Student: What surface does this nanobody cover on its target, a bacterial DUF4143 domain-containing protein?

The target is: MFDLGVINALCRRLEAEPVRGTNLYGRLFERFIILEIYRLNRYSEKDWPMFYWRTSQGAEVDIVLETRREILGVEIKSKGQIRPSDLRGLYSFLGDYKGSRGICITTSDRPYEVNGIECLPWQEFFQKFFP

The starting nanobody is: QVQLQESGGGLVQPGGSLRLSCAASGRISSVNIMSWFRQAPGKEREFVAVAMSGLTSTFYADSVQGRFTVSRDDAKNTVYLQMNSLKPEDTAVYYCAIVEFTSSDGELEYWGQGTQVTVSA

Structure prediction before any mutation:
């Protein structure tokens, strides 16, 4: 359920609102990463099914990838220090899908873990899953 | 502290081309978004184009789509704007902006001083 229209809307918001101190750059970062995952998935011919995940209670995961080995829930954050509250959607996702794996893409310099969720610098995510 | 230096502006005839450059001096995070904005006299500043470090995706304002191309040289922390098929309505001061995403400081935003582009017969 990739939506290119959301990217266009974010670009129009940059025209209409002050860019300093807004959430728009965080949203733009997320969309750049999602689009790159989509492009590399197609380019590599892995063609893993990709979709957005949400529940009726509002839990969300930015991308779900169905790889050959596992179902991968991916959250994208434009910050380096991830708190458990940032990962609520991933915890919900992992509870619903046994055997799935959760990853948080971050702007941190190094990988680390928060309550069993692997937090990866965005460059390392791409190296790991799209070598 | 990061400082931005734009160059490449000038006077050009309609249908002409210009290439703007913006180089960042100082240390910036390898995770950054570089953007071009413009402001014509008496108008609000408007978005032109944006590109992220390390990625090939680019996004443009509707008014310049197909005519302008943004690109980056990440090794030099430099963003470019190739402007083709210029029109009088493209006349403006063009500003470079960088937003960097740091592991400790969150988002930091920097702006250049601007470079004048004038499209006139």

Tutor: A largely helical face, where the target's Y25, F29, F32 and W122 lie near the acidic E36. The binder's CDR2 loop sits over F32, while CDR3 reaches Y25. Numbering is sequential along each chain, not by an antibody scheme. All structures and binding outcomes here are computed estimates, and none has been measured.

Student: With that nanobody as the reference, what does S30G/L55Y do?

Tutor: It is predicted to be strongly damaging. The binder's S30 in CDR1 only grazes the target's Q123, whereas L55 in CDR2 rests against F32, E36 and W122. The mutant cannot be placed reliably. Tyrosine may be too bulky, but the glycine could also matter.

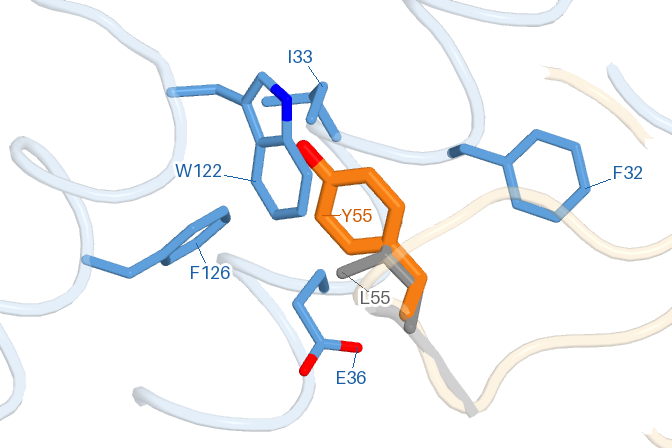
L55Y laid onto the reference pose near F32, E36 and W122, with the old side chain gray, the new one orange and target residues blue. Throughout, dashed lines are the polar contacts of just the one model drawn; the text counts only contacts that most of the models share.

Student: What about F59D?

Tutor: That is predicted to be damaging. This CDR2 phenylalanine lies on the target's I7, F32 and L35, and with aspartate no dependable pose emerges. A small, charged side chain probably suits that oily patch poorly.

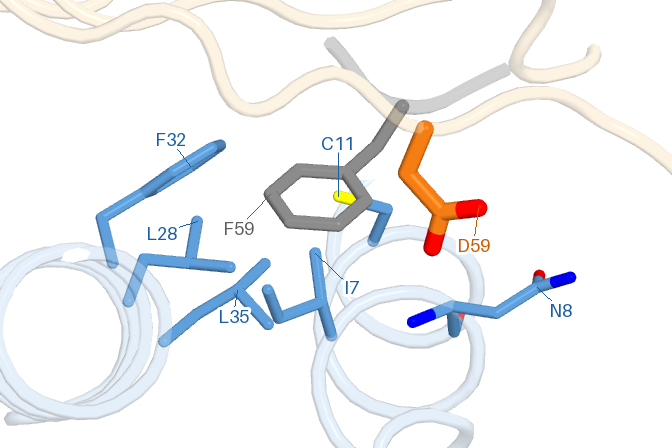
F59D with the target's I7, F32 and L35.

Student: And F101W/G106P, in CDR3?

Tutor: The pair is predicted to be tolerated, with no clear gain, so the reference stays. Tryptophan meets the same target residues as phenylalanine: Y25, F29, S78 and T107. Neither glycine nor proline at 106 makes lasting contact.

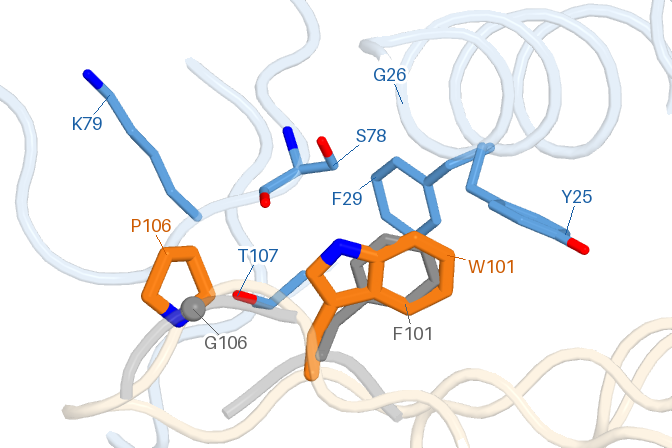
F101W/G106P with the target's Y25, F29, S78 and T107.

Student: How does S57T/D105G fare?

Tutor: It is predicted to be advantageous and becomes the reference. In CDR2, T57 keeps serine's contacts with the target's F32 and L35 and adds a hydrogen bond to E36. In CDR3, G105 brushes the target's S78 and K79, where aspartate had no steady partner, and the binder's S103 gains a backbone hydrogen bond with Q81. Either mutation could be responsible.

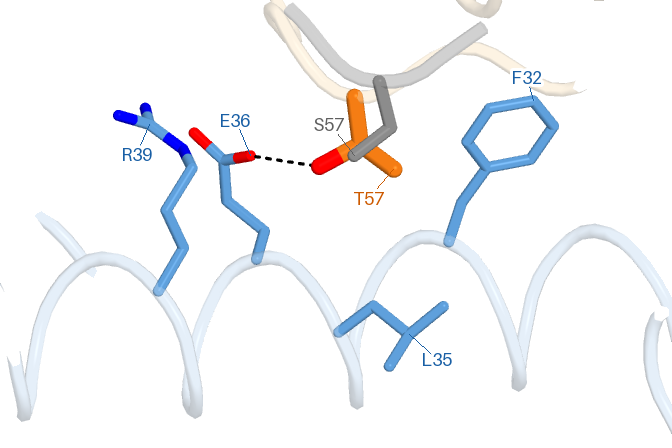
S57T with the target's F32, L35, E36 and R39.

Student: What happens with F101W/G106P on this background?

Tutor: Here it is predicted to be advantageous, and both mutations are carried forward. W101 adds contact with the target's T107 and hydrogen-bonds to the S78 backbone, which phenylalanine's ring cannot do. P106 now meets the target's T22 and Y25, although the binder's S103 lets go of Q81. Perhaps the neighbouring G105 lets the loop settle differently.

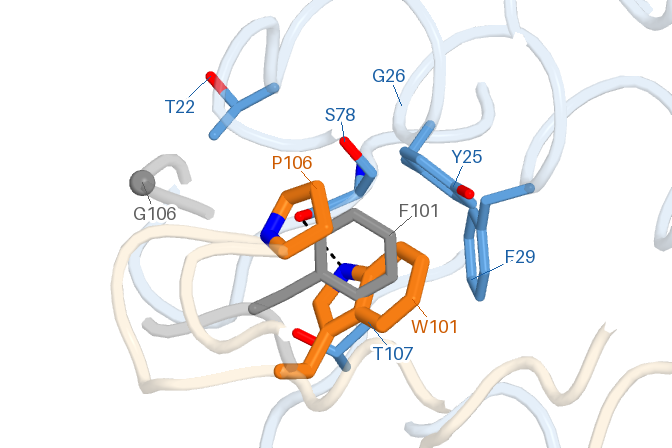
F101W/G106P with the target's T22, Y25, S78 and T107.

Student: What is the effect of T56V/V99A?

Tutor: It is predicted to be severely damaging. In CDR2, T56 hydrogen-bonds to the target's E36 through both backbone and side chain; valine loses these bonds and touches R39. In CDR3, A99 keeps the target's Y25 but loses V19, and the binder's W101 loses its bond to S78. The blame cannot be divided between the mutations.

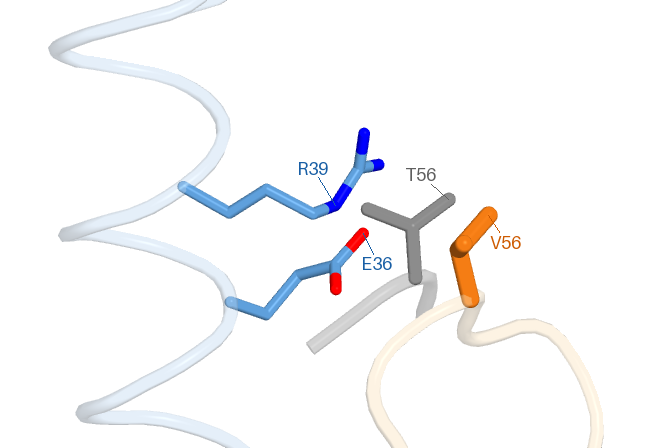
T56V with the target's E36 and R39.

Student: And M52Y alone?

Tutor: The prediction is strongly damaging, with no trustworthy pose. This CDR2 methionine nestles among the target's F29, F32 and W122. A flexible chain can mould itself to those rings, as a rigid, broader tyrosine probably cannot.

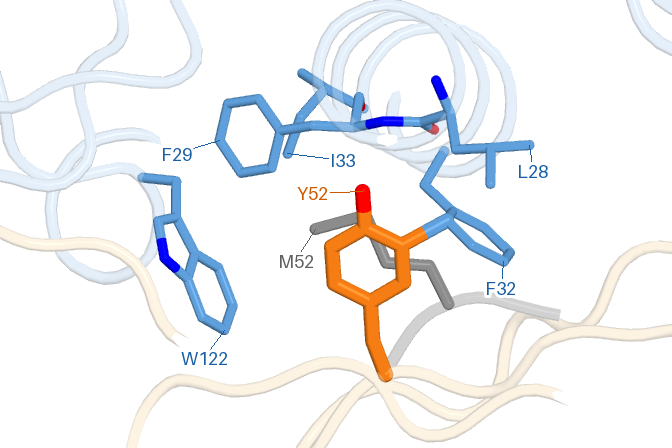
M52Y with the target's F29, F32 and W122.

Student: What does T56I do?

Tutor: It is predicted to be advantageous, giving a new reference. Isoleucine gives up threonine's side-chain bond to the target's E36, keeps the backbone bond and reaches Y43. The framework's F37 also picks up the target's E15. The hydroxyl thus seems dispensable, and the longer nonpolar chain may help by reaching the tyrosine ring.

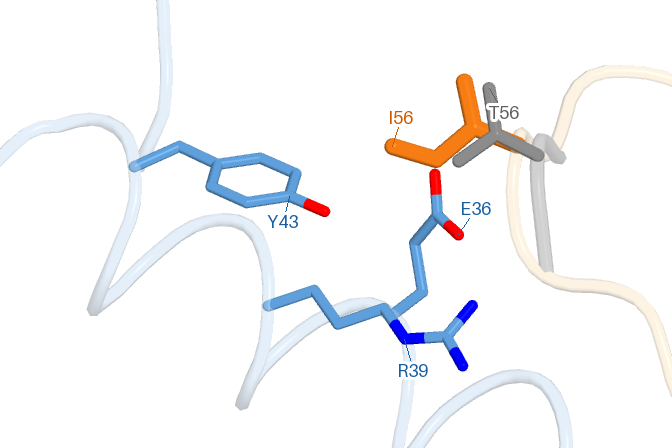
T56I with the target's E36, R39 and Y43.

Student: How about V50I/E100I?

Tutor: These are predicted to be tolerated, leaving the reference unchanged. I50 in CDR2 meets the target's F32 as valine does, and position 100 in CDR3 has no steady partner either way. The binder's I56 gains the target's R39, while a few contacts elsewhere lapse, including W101 with Y25.

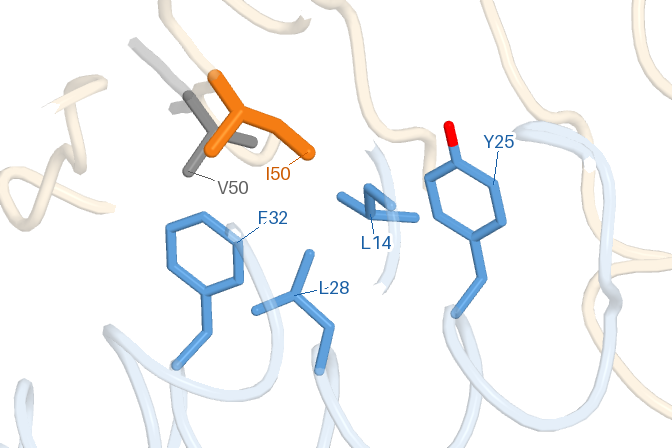
V50I with the target's Y25, L28 and F32.

Student: And T57S/P106E?

Tutor: That mutant is predicted to be damaging. In the reference, T57 touches the target's F32, L35 and R39 and hydrogen-bonds to E36 and R39; serine retains only F32. E106 loses proline's contact with the target's Y25. A new salt bridge from the binder's D62 to R12 apparently cannot compensate.

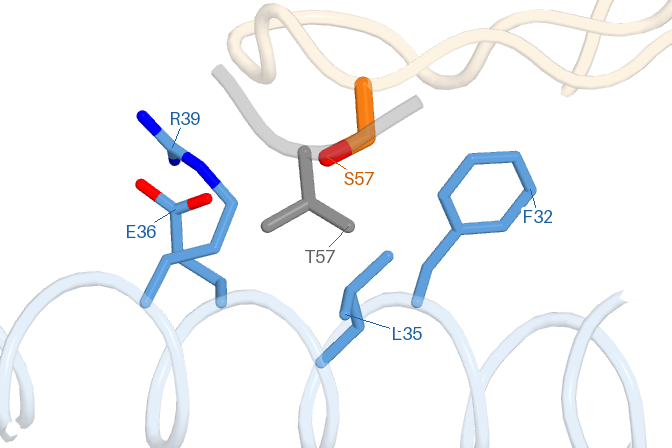
T57S with the target's F32, L35, E36 and R39.

Student: What comes of G54Y/I56N?

Tutor: It is predicted to be highly damaging, and no convincing pose is found. In the reference, G54 in CDR2 skims the target's W122, and I56 engages E36 and Y43. Tyrosine might crowd the loop, or polar asparagine might be a poor substitute against Y43.

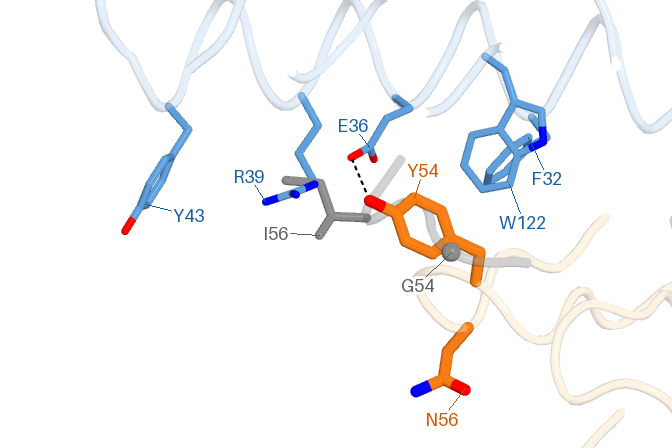
G54Y/I56N with the target's E36, Y43 and W122.

Student: What about T58V/S103R?

Tutor: This pair is predicted to be severely damaging. Valine loses the faint contact of CDR2's T58 with the target's F32 and R39. In CDR3, arginine trades serine's backbone hydrogen bond with the target's G80 for a salt bridge to its D109. The binder's F37 also leaves L14 and E15, so an added charge pair need not improve the whole interface.

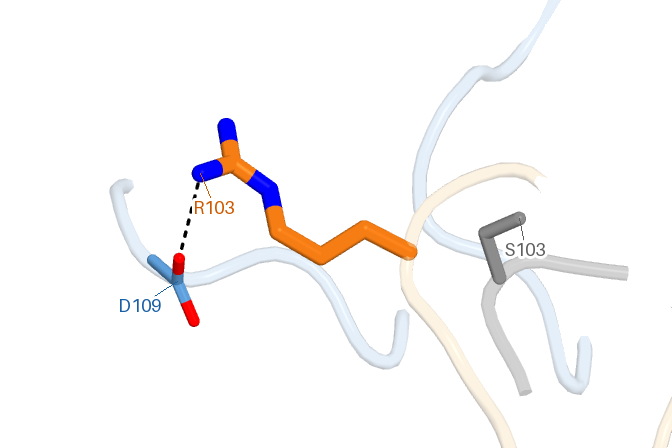
S103R with the target's D109.

Student: And S53F/L55I, in CDR2?

Tutor: They are predicted to be strongly damaging, leaving the pose unresolved. In the reference, S53 just reaches the target's W122, while L55 fits against F32, E36, W122 and F126. Phenylalanine's bulk or isoleucine's branching near the backbone could spoil that fit.

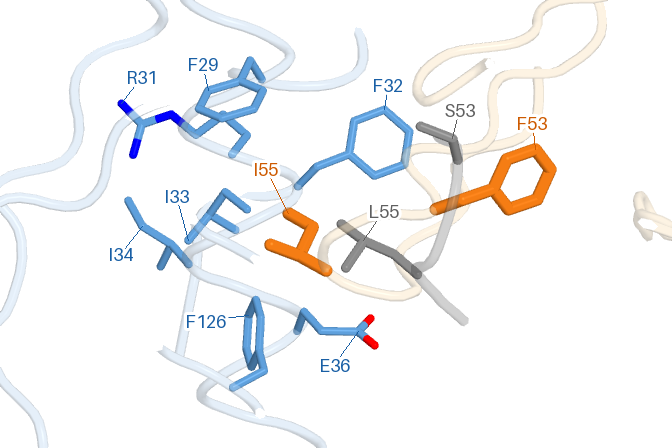
S53F/L55I laid onto the reference pose near the target's F32, E36 and F126.

Student: How does T57S/F59L compare?

Tutor: It is predicted to be highly damaging, and the binder shifts. S57 keeps just a hydrogen bond to the target's E36. L59 holds the target's F32 and L35 but loses phenylalanine's I7 and L28, and framework contacts with C11, L14 and E15 disappear. Both side chains are smaller and may leave the patch underfilled.

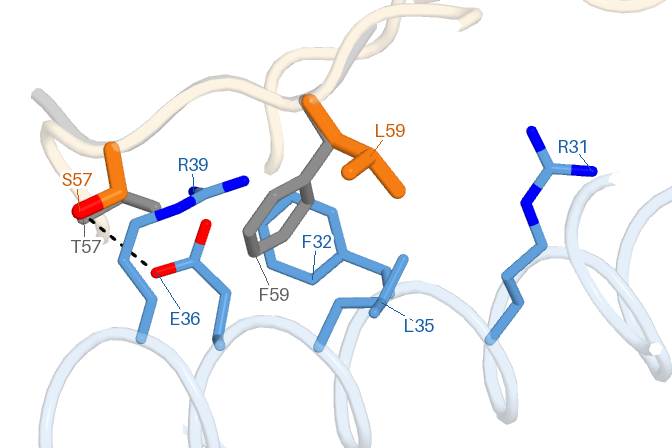
T57S/F59L near the target's F32, L35 and E36, with the reference laid onto the new pose.

Student: What does G54P do?

Tutor: It is predicted to be severely damaging, with no credible pose. Glycine's marginal contact with the target's W122 hardly explains that. The loop may need a backbone shape that proline's ring forbids.

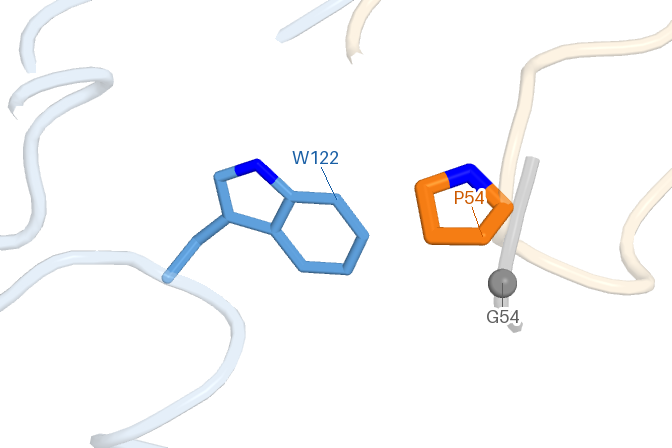
G54P with the target's W122.

Student: And V50G/G105Q?

Tutor: A strongly damaging result is predicted, with a shifted pose. Glycine at 50 retains only a trace of valine's contact with the target's F32, and Q105 loses the light touch on S78 and K79. The framework's F37 moves from the target's L14 and E15 to L24. A gap beside F32 is one possible cause.

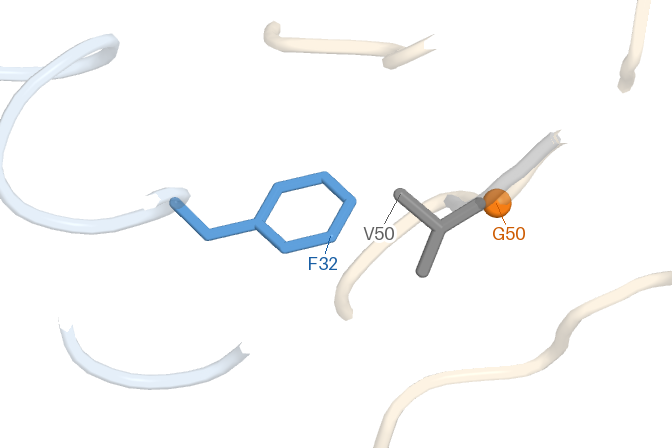
V50G near the target's F32, with the reference laid onto the new pose.

Student: Which design is best overall?

Tutor: The one carrying T56I/S57T/F101W/D105G/G106P. It is predicted to be far better than the start, though its modelled interface is only moderately confident.

Its sequence is: QVQLQESGGGLVQPGGSLRLSCAASGRISSVNIMSWFRQAPGKEREFVAVAMSGLITTFYADSVQGRFTVSRDDAKNTVYLQMNSLKPEDTAVYYCAIVEWTSSGPELEYWGQGTQVTVSA

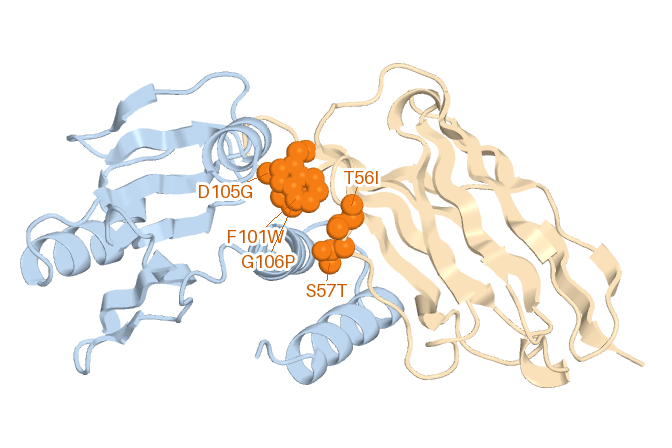
The final complex, with the target pale blue, the binder pale orange and side chains that differ from the start as orange spheres.

Student: So what does this target want from a binder?

Tutor: The predictions favor close nonpolar packing around the target's F32, supplied by CDR2: valine or isoleucine at 50, flexible M52, leucine at 55 and aromatic F59. Beside these, they favor I56 reaching the target's Y43 and T57 hydrogen-bonding to E36 and R39. In CDR3 they favor V99, W101 and P106 around the target's Y25, together with G105, although these were tested only in pairs of mutations.

They argue against tyrosine at 52, proline at 54 and aspartate at 59. Less certainly, since the mutations came paired, avoid adding bulk at 53 to 55, shrinking 50, 57, 59 or 99, or trading existing contacts for a salt bridge.